# Editing a minibinder against a Methylotenera response regulator

The target is a response regulator receiver protein from Methylotenera.

Target sequence: MSIKKSALKTLDLMTTTDVAKALGVTVRSVQLWVEQGALEGWKTPGGHRRITRASFNKFNANIAPNENKATTRLNVVVVEDSLAMQKLYRMTIESWQLPIDVKFVSNGCEGIIYVSQHTPDLLITDLKMPEMDGFAMLKSLRDVDDFSKMAIVVVTGMQAQEIEEKGGLPKGVRLYGKSPVPFWEMRELMQGLIDRKLEA

Starting binder sequence: SLLEEFKIDLETFKKTMEGYIFILEDLIEKIKNADGKDREELIKELEQQMKNAKIIYEEEMKMLSKKLEKVKKE

Every structure and binding outcome here comes from computation rather than experiment.

## E47K and E60D

Binder residues Glu47 and Glu60, both on helix 2, have no lasting contact with the target. When introduced into this binder, E47K and E60D are predicted to impair binding. No reliable bound structure emerges, and the contacts don't explain the loss. The starting design remains the running best.

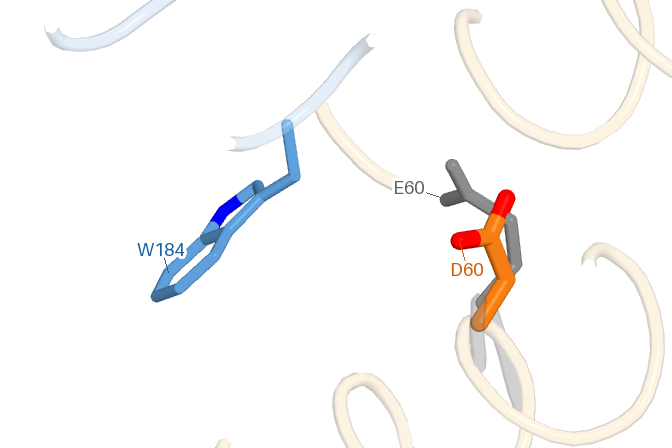
E60D near target Trp184, with the old side chain in gray, the new one in orange and the target in blue. Only one of the repeated predictions is pictured each time, with dashes for its possible hydrogen bonds; only those that persist from model to model count as bonds in the text.

## E18L and I55N

Glu18, on binder helix 1, rests against target Met91, while Ile55, on helix 2, leans on target Pro180. Grafting E18L and I55N onto the running best greatly loosens its predicted grip, leaving its placement uncertain. Asparagine may cover the proline ring poorly, though either edit could be responsible.

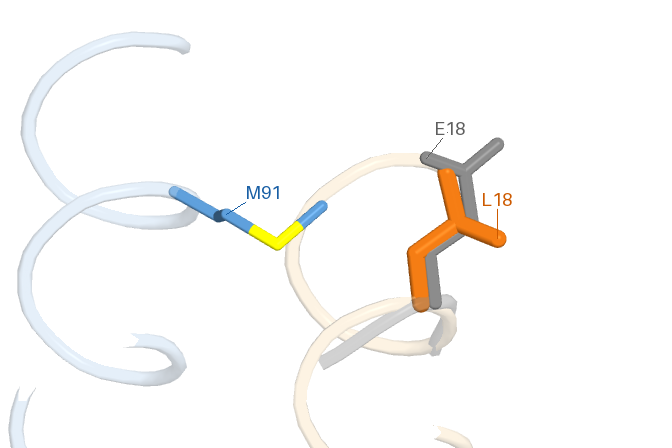
E18L beside target Met91, with the variant overlaid on the earlier pose.

## D9Y and I55Q

Asp9, on binder helix 1, forms a salt bridge with target Arg187, and binder Ile55 meets target Pro180. The D9Y/I55Q variant is expected to bind about as well as the running best, which stays in place.

The salt bridge goes, but binder Tyr9 and Thr12 gain contact with target Trp184, perhaps compensating. Glutamine still reaches the proline, so isoleucine appears replaceable here.

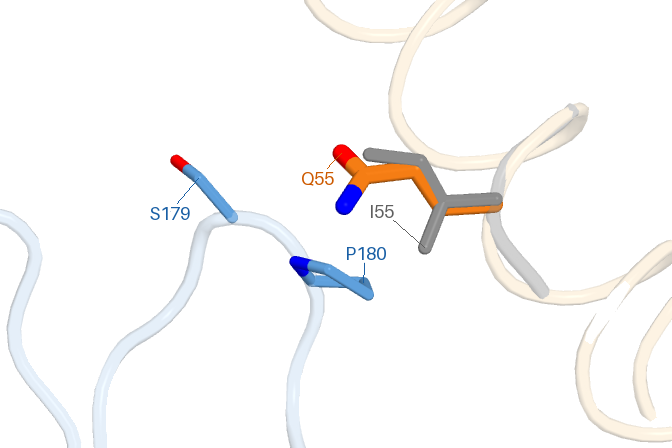
I55Q near target Ser179 and Pro180, with the old binder overlaid on the new pose.

## K15I and G19L

On binder helix 1, Lys15 lies against target Met91 and Ser95, and Gly19 grazes target Leu88 and Met91. Introducing K15I and G19L is predicted to impair binding severely. The candidate has no dependable pose. Glycine lacks a side chain, so leucine may crowd a spot where the helices approach closely.

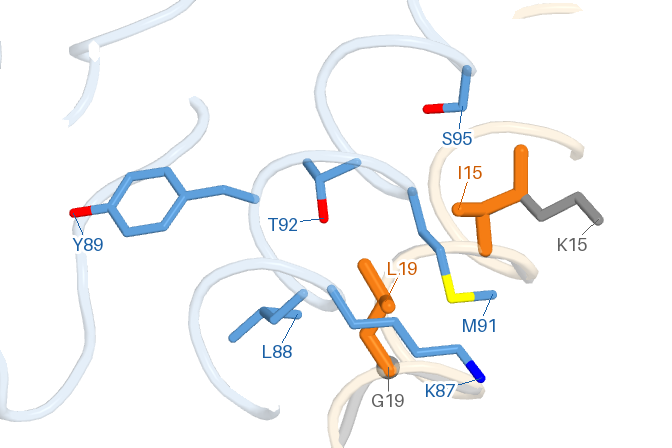
G19L and K15I overlaid on the earlier pose, near target Leu88, Met91 and Ser95.

## I23Y and N52Y

Ile23, on binder helix 1, contacts target Ala84 and Leu88. Asn52, on binder helix 2, meets a target loop at Ser179 and Pro180. Grafting on I23Y and N52Y sharply loosens the modelled grip, and no convincing complex results. The aromatic rings may be too bulky for one or both sites.

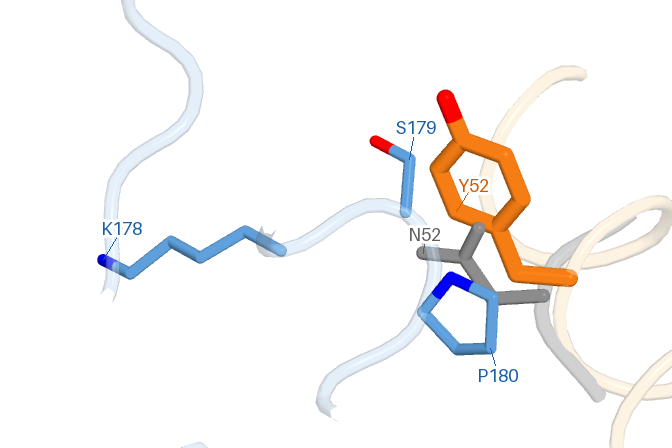
N52Y overlaid on the earlier pose, beside target Lys178, Ser179 and Pro180.

## F22W and N52V

Phe22, on binder helix 1, covers target Ala84 and Lys87, while binder Asn52 sits against the target loop. The F22W/N52V variant is predicted to bind far more weakly than the running best. Its position is unresolved. Tryptophan's larger ring may fit badly, or valine may be a poor substitute for the polar amide.

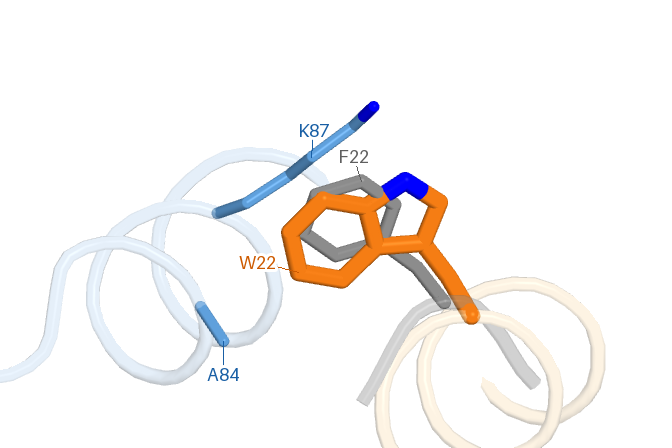
F22W overlaid on the earlier pose, next to target Ala84 and Lys87.

## G19Y and I55W

Binder Gly19 lightly brushes target Leu88 and Met91, and binder Ile55 rests on target Pro180. When introduced together, G19Y and I55W greatly impair predicted binding. No clear docking arrangement emerges. Both edits add bulk, and tyrosine, like leucine before it, may hold helix 1 away from the target.

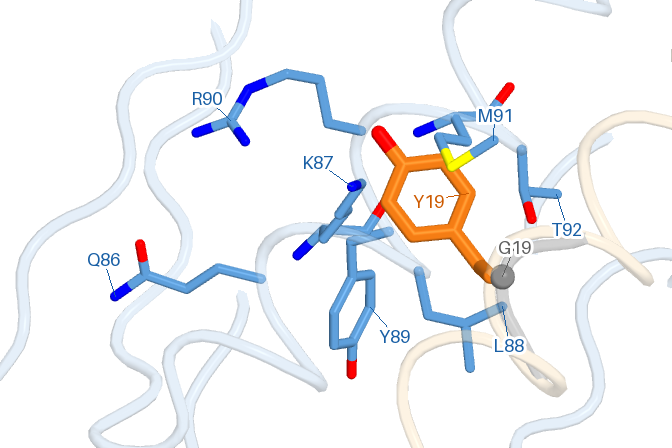
G19Y overlaid on the earlier pose, near target Lys87, Leu88 and Met91.

## Q49A and N52M

On binder helix 2, Gln49 just reaches target Met85, and Asn52 contacts target Ser179 and Pro180. Adding Q49A and N52M to the running best substantially loosens its computed grip, with no trustworthy pose. Long, nonpolar methionine may suit the loop poorly, but its effect can't be separated from the alanine's.

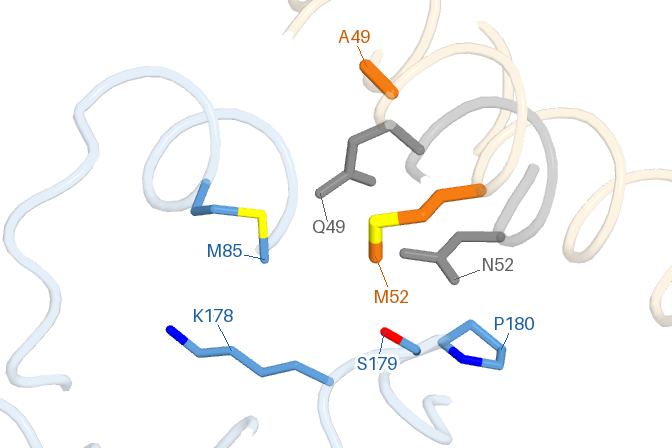
N52M and Q49A with target Met85, Lys178, Ser179 and Pro180.

## E11N and E60D

Glu11, on binder helix 1, skims target Ser95, while binder Glu60 has no consistent partner. The E11N/E60D variant is expected to bind far more strongly than the running best, and both edits carry forward.

Binder Asn11 still only skims the serine, and Asp60 makes no stable contact, so the contacts don't explain the gain. E60D lost ground alongside E47K, which suggests that the accompanying edit matters.

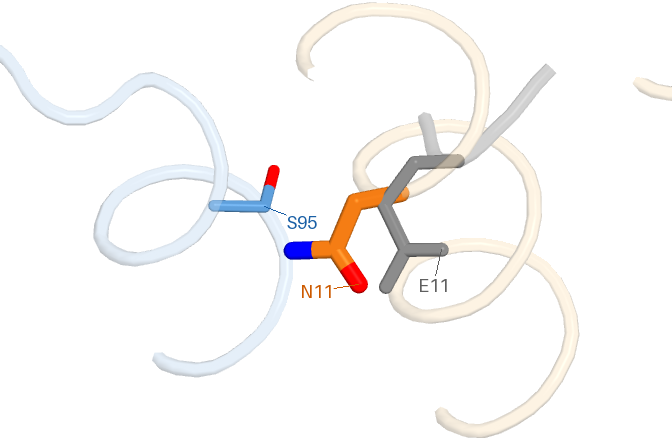
E11N beside target Ser95.

## I8L and T16R

On binder helix 1, Ile8 grazes target Ser95, Trp96 and Gln97, and Thr16 hydrogen-bonds to target Thr92. Introducing I8L and T16R is expected to impair binding severely. The complex can't be modelled reliably. Long, charged arginine probably struggles to reproduce threonine's close-range hydrogen bond.

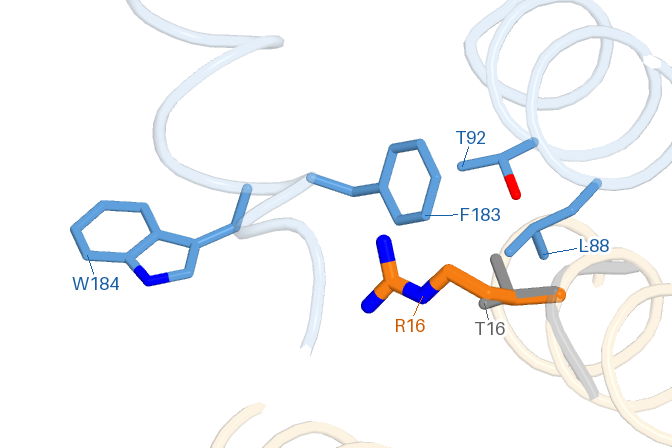
T16R overlaid on the earlier pose, among target Leu88, Thr92, Phe183 and Trp184.

## T12S and N52T

Thr12, on binder helix 1, hydrogen-bonds to target Ser95 and touches target Trp96, while binder Asn52 faces the loop. Grafting on T12S and N52T greatly loosens the predicted grip and leaves the pose in doubt. Serine keeps the hydroxyl but loses a methyl group that may help packing. Branched threonine may also fit the loop poorly.

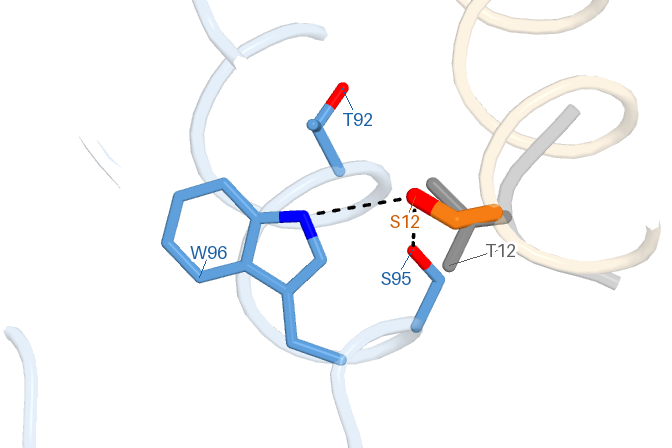
T12S with target Thr92, Ser95 and Trp96.

## T12V and N52E

These edits again replace binder Thr12, bonded to target Ser95, and binder Asn52, beside target Ser179 and Pro180. The T12V/N52E variant is predicted to show much weaker binding than the running best. It has no well-defined placement. Valine mimics threonine's shape without its hydroxyl, and glutamate brings length and charge to the loop, so either could be costly.

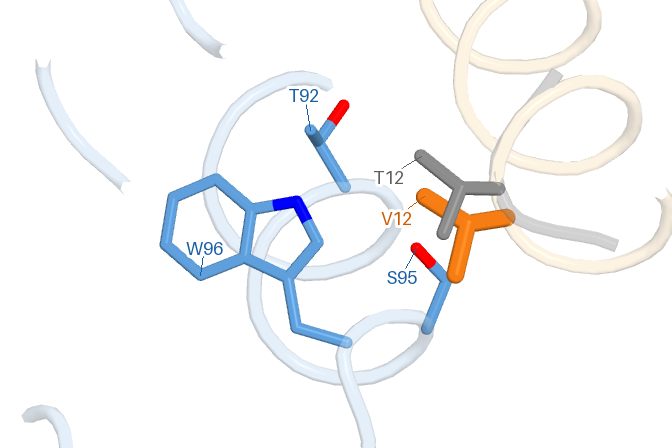
T12V overlaid on the earlier pose, near target Thr92, Ser95 and Trp96.

## E18D and N52A

Binder Glu18 lies along target Met91, and binder Asn52 meets target Ser179 and Pro180. When introduced into this binder, E18D and N52A sharply impair computed binding.

The shorter aspartate hardly reaches the methionine, while alanine keeps both loop contacts. Reduced packing or the missing amide could account for the drop.

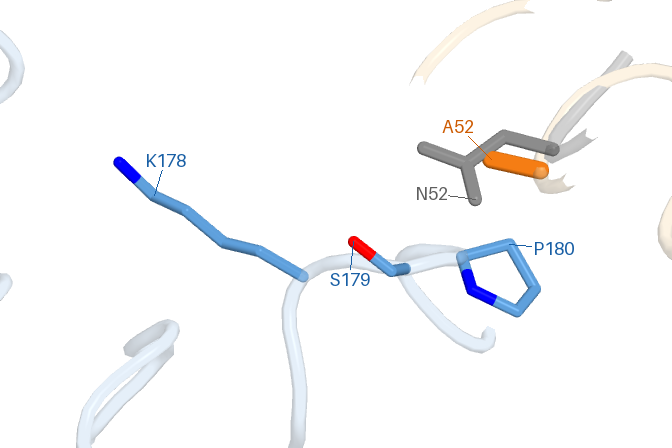
N52A beside target Lys178, Ser179 and Pro180.

## K15R and E18F

Binder Lys15 and Glu18 both contact target Met91, and the lysine also reaches target Ser95. Grafting K15R and E18F onto the running best greatly loosens its expected grip. No credible bound arrangement appears. Two bulkier side chains may overcrowd the methionine.

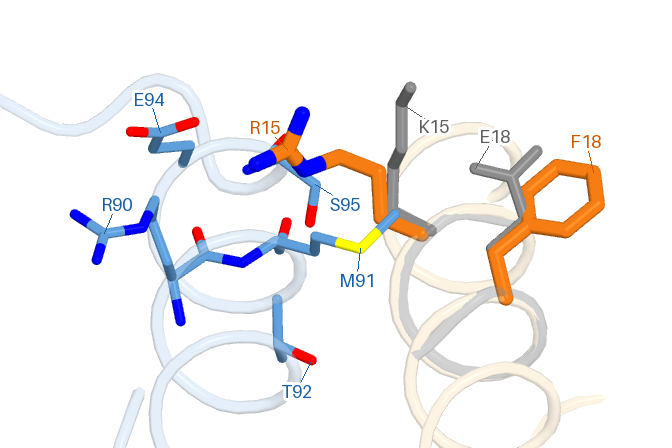
K15R and E18F overlaid on the earlier pose, near target Met91, Glu94 and Ser95.

## I8V and N52Q

Binder Ile8 brushes target Ser95 through Gln97, and binder Asn52 rests on the target loop. The I8V/N52Q variant is expected to bind far more weakly than the running best. Its pose is uncertain. Glutamine extends the amide by one carbon, so reach may matter, although trimming the isoleucine could also contribute.

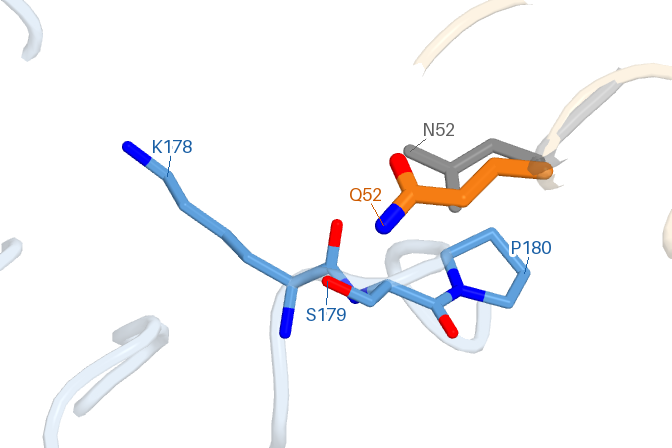
N52Q overlaid on the earlier pose, beside target Lys178, Ser179 and Pro180.

## K15S and I23V

Binder Lys15 leans on target Met91 and Ser95, and binder Ile23 on target Ala84 and Leu88. Introducing K15S and I23V is predicted to improve binding, and both edits join the running best.

Binder Ser15 only grazes the lysine's partners, while Val23 keeps the isoleucine's and adds target Met85. Smaller side chains may let helix 1 settle closer, though neither edit is tested alone.

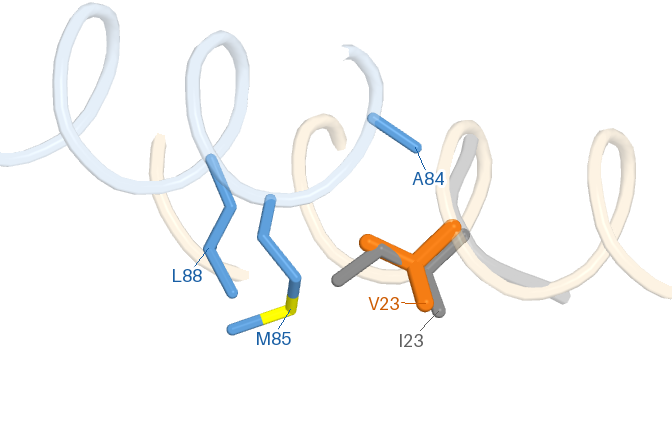
I23V with target Ala84, Met85 and Leu88.

## Q49Y and I56L

On binder helix 2, Gln49 skims target Met85, and Ile56 sits against target Pro180. Grafting on Q49Y and I56L greatly loosens the predicted grip, so neither is kept.

Binder Tyr49 now meets target Ser179 and Pro180, and binder Leu56 meets target Pro180 and Pro182. Elsewhere, binder Tyr20 trades target Leu88 for Pro180, and binder Thr12 and Thr16 lose their hydrogen bonds. Thr12 instead touches target Arg187, and binder Ser15 bonds to target Ser95. The binder seems to shift, giving up more than it gains.

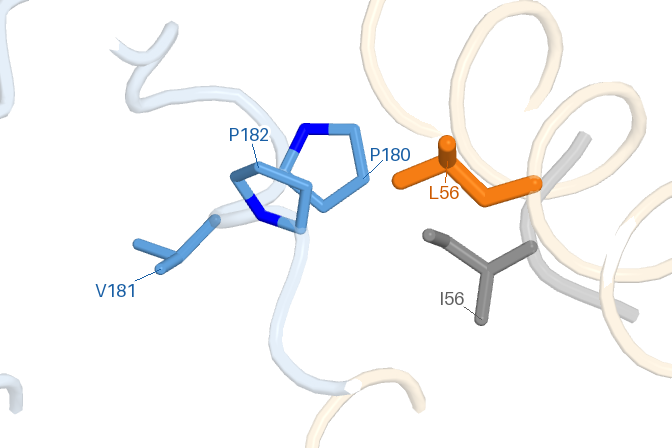
I56L near target Pro180, Val181 and Pro182, with the old binder overlaid on the new pose.

## The overall best: E11N, K15S, I23V and E60D

Final binder sequence: SLLEEFKIDLNTFKSTMEGYIFVLEDLIEKIKNADGKDREELIKELEQQMKNAKIIYEEDMKMLSKKLEKVKKE

This design is predicted to bind far better than the start, and its interface is modelled with confidence. Here binder Asp60 lies against target Trp184 and hydrogen-bonds to it, a contact not seen when the edit was adopted.

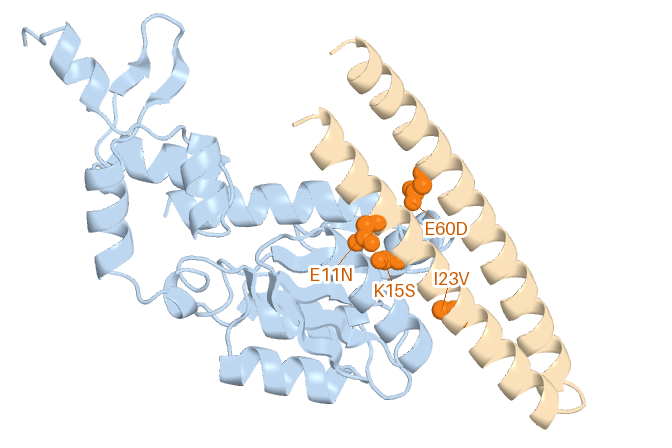
The final complex, with the target in pale blue, the binder in pale orange and side chains that differ from the start as orange spheres.

## What this target wants from a binder

Because all edits come in pairs, preferences at single positions are inferences.

On binder helix 1, the predictions favor Thr12 and Thr16, which hydrogen-bond to target Ser95 and Thr92 while touching target Trp184 and Phe183. Binder Tyr20, Phe22 and a compact Val23 supply hydrophobic cover for the target helix from Ala84 to Met91, helped by binder Glu18 and Asp26. Small residues, Ser15 and Gly19, suit the binder positions in between. Binder Asp9 pairs with target Arg187 but appears replaceable.

On binder helix 2, they favor Asn52's short amide and the aliphatic Ile55 and Ile56 around target Pro180, with glutamine tolerated at 55. Binder Asp60 and Met63 meet target Trp184, and the pairing of E60D with E11N is strongly favored.

The predictions argue against bulk at binder position 19, against replacing binder Thr12, Thr16, Glu18 or Asn52, and against extra loop contacts that come at the cost of the threonines' hydrogen bonds.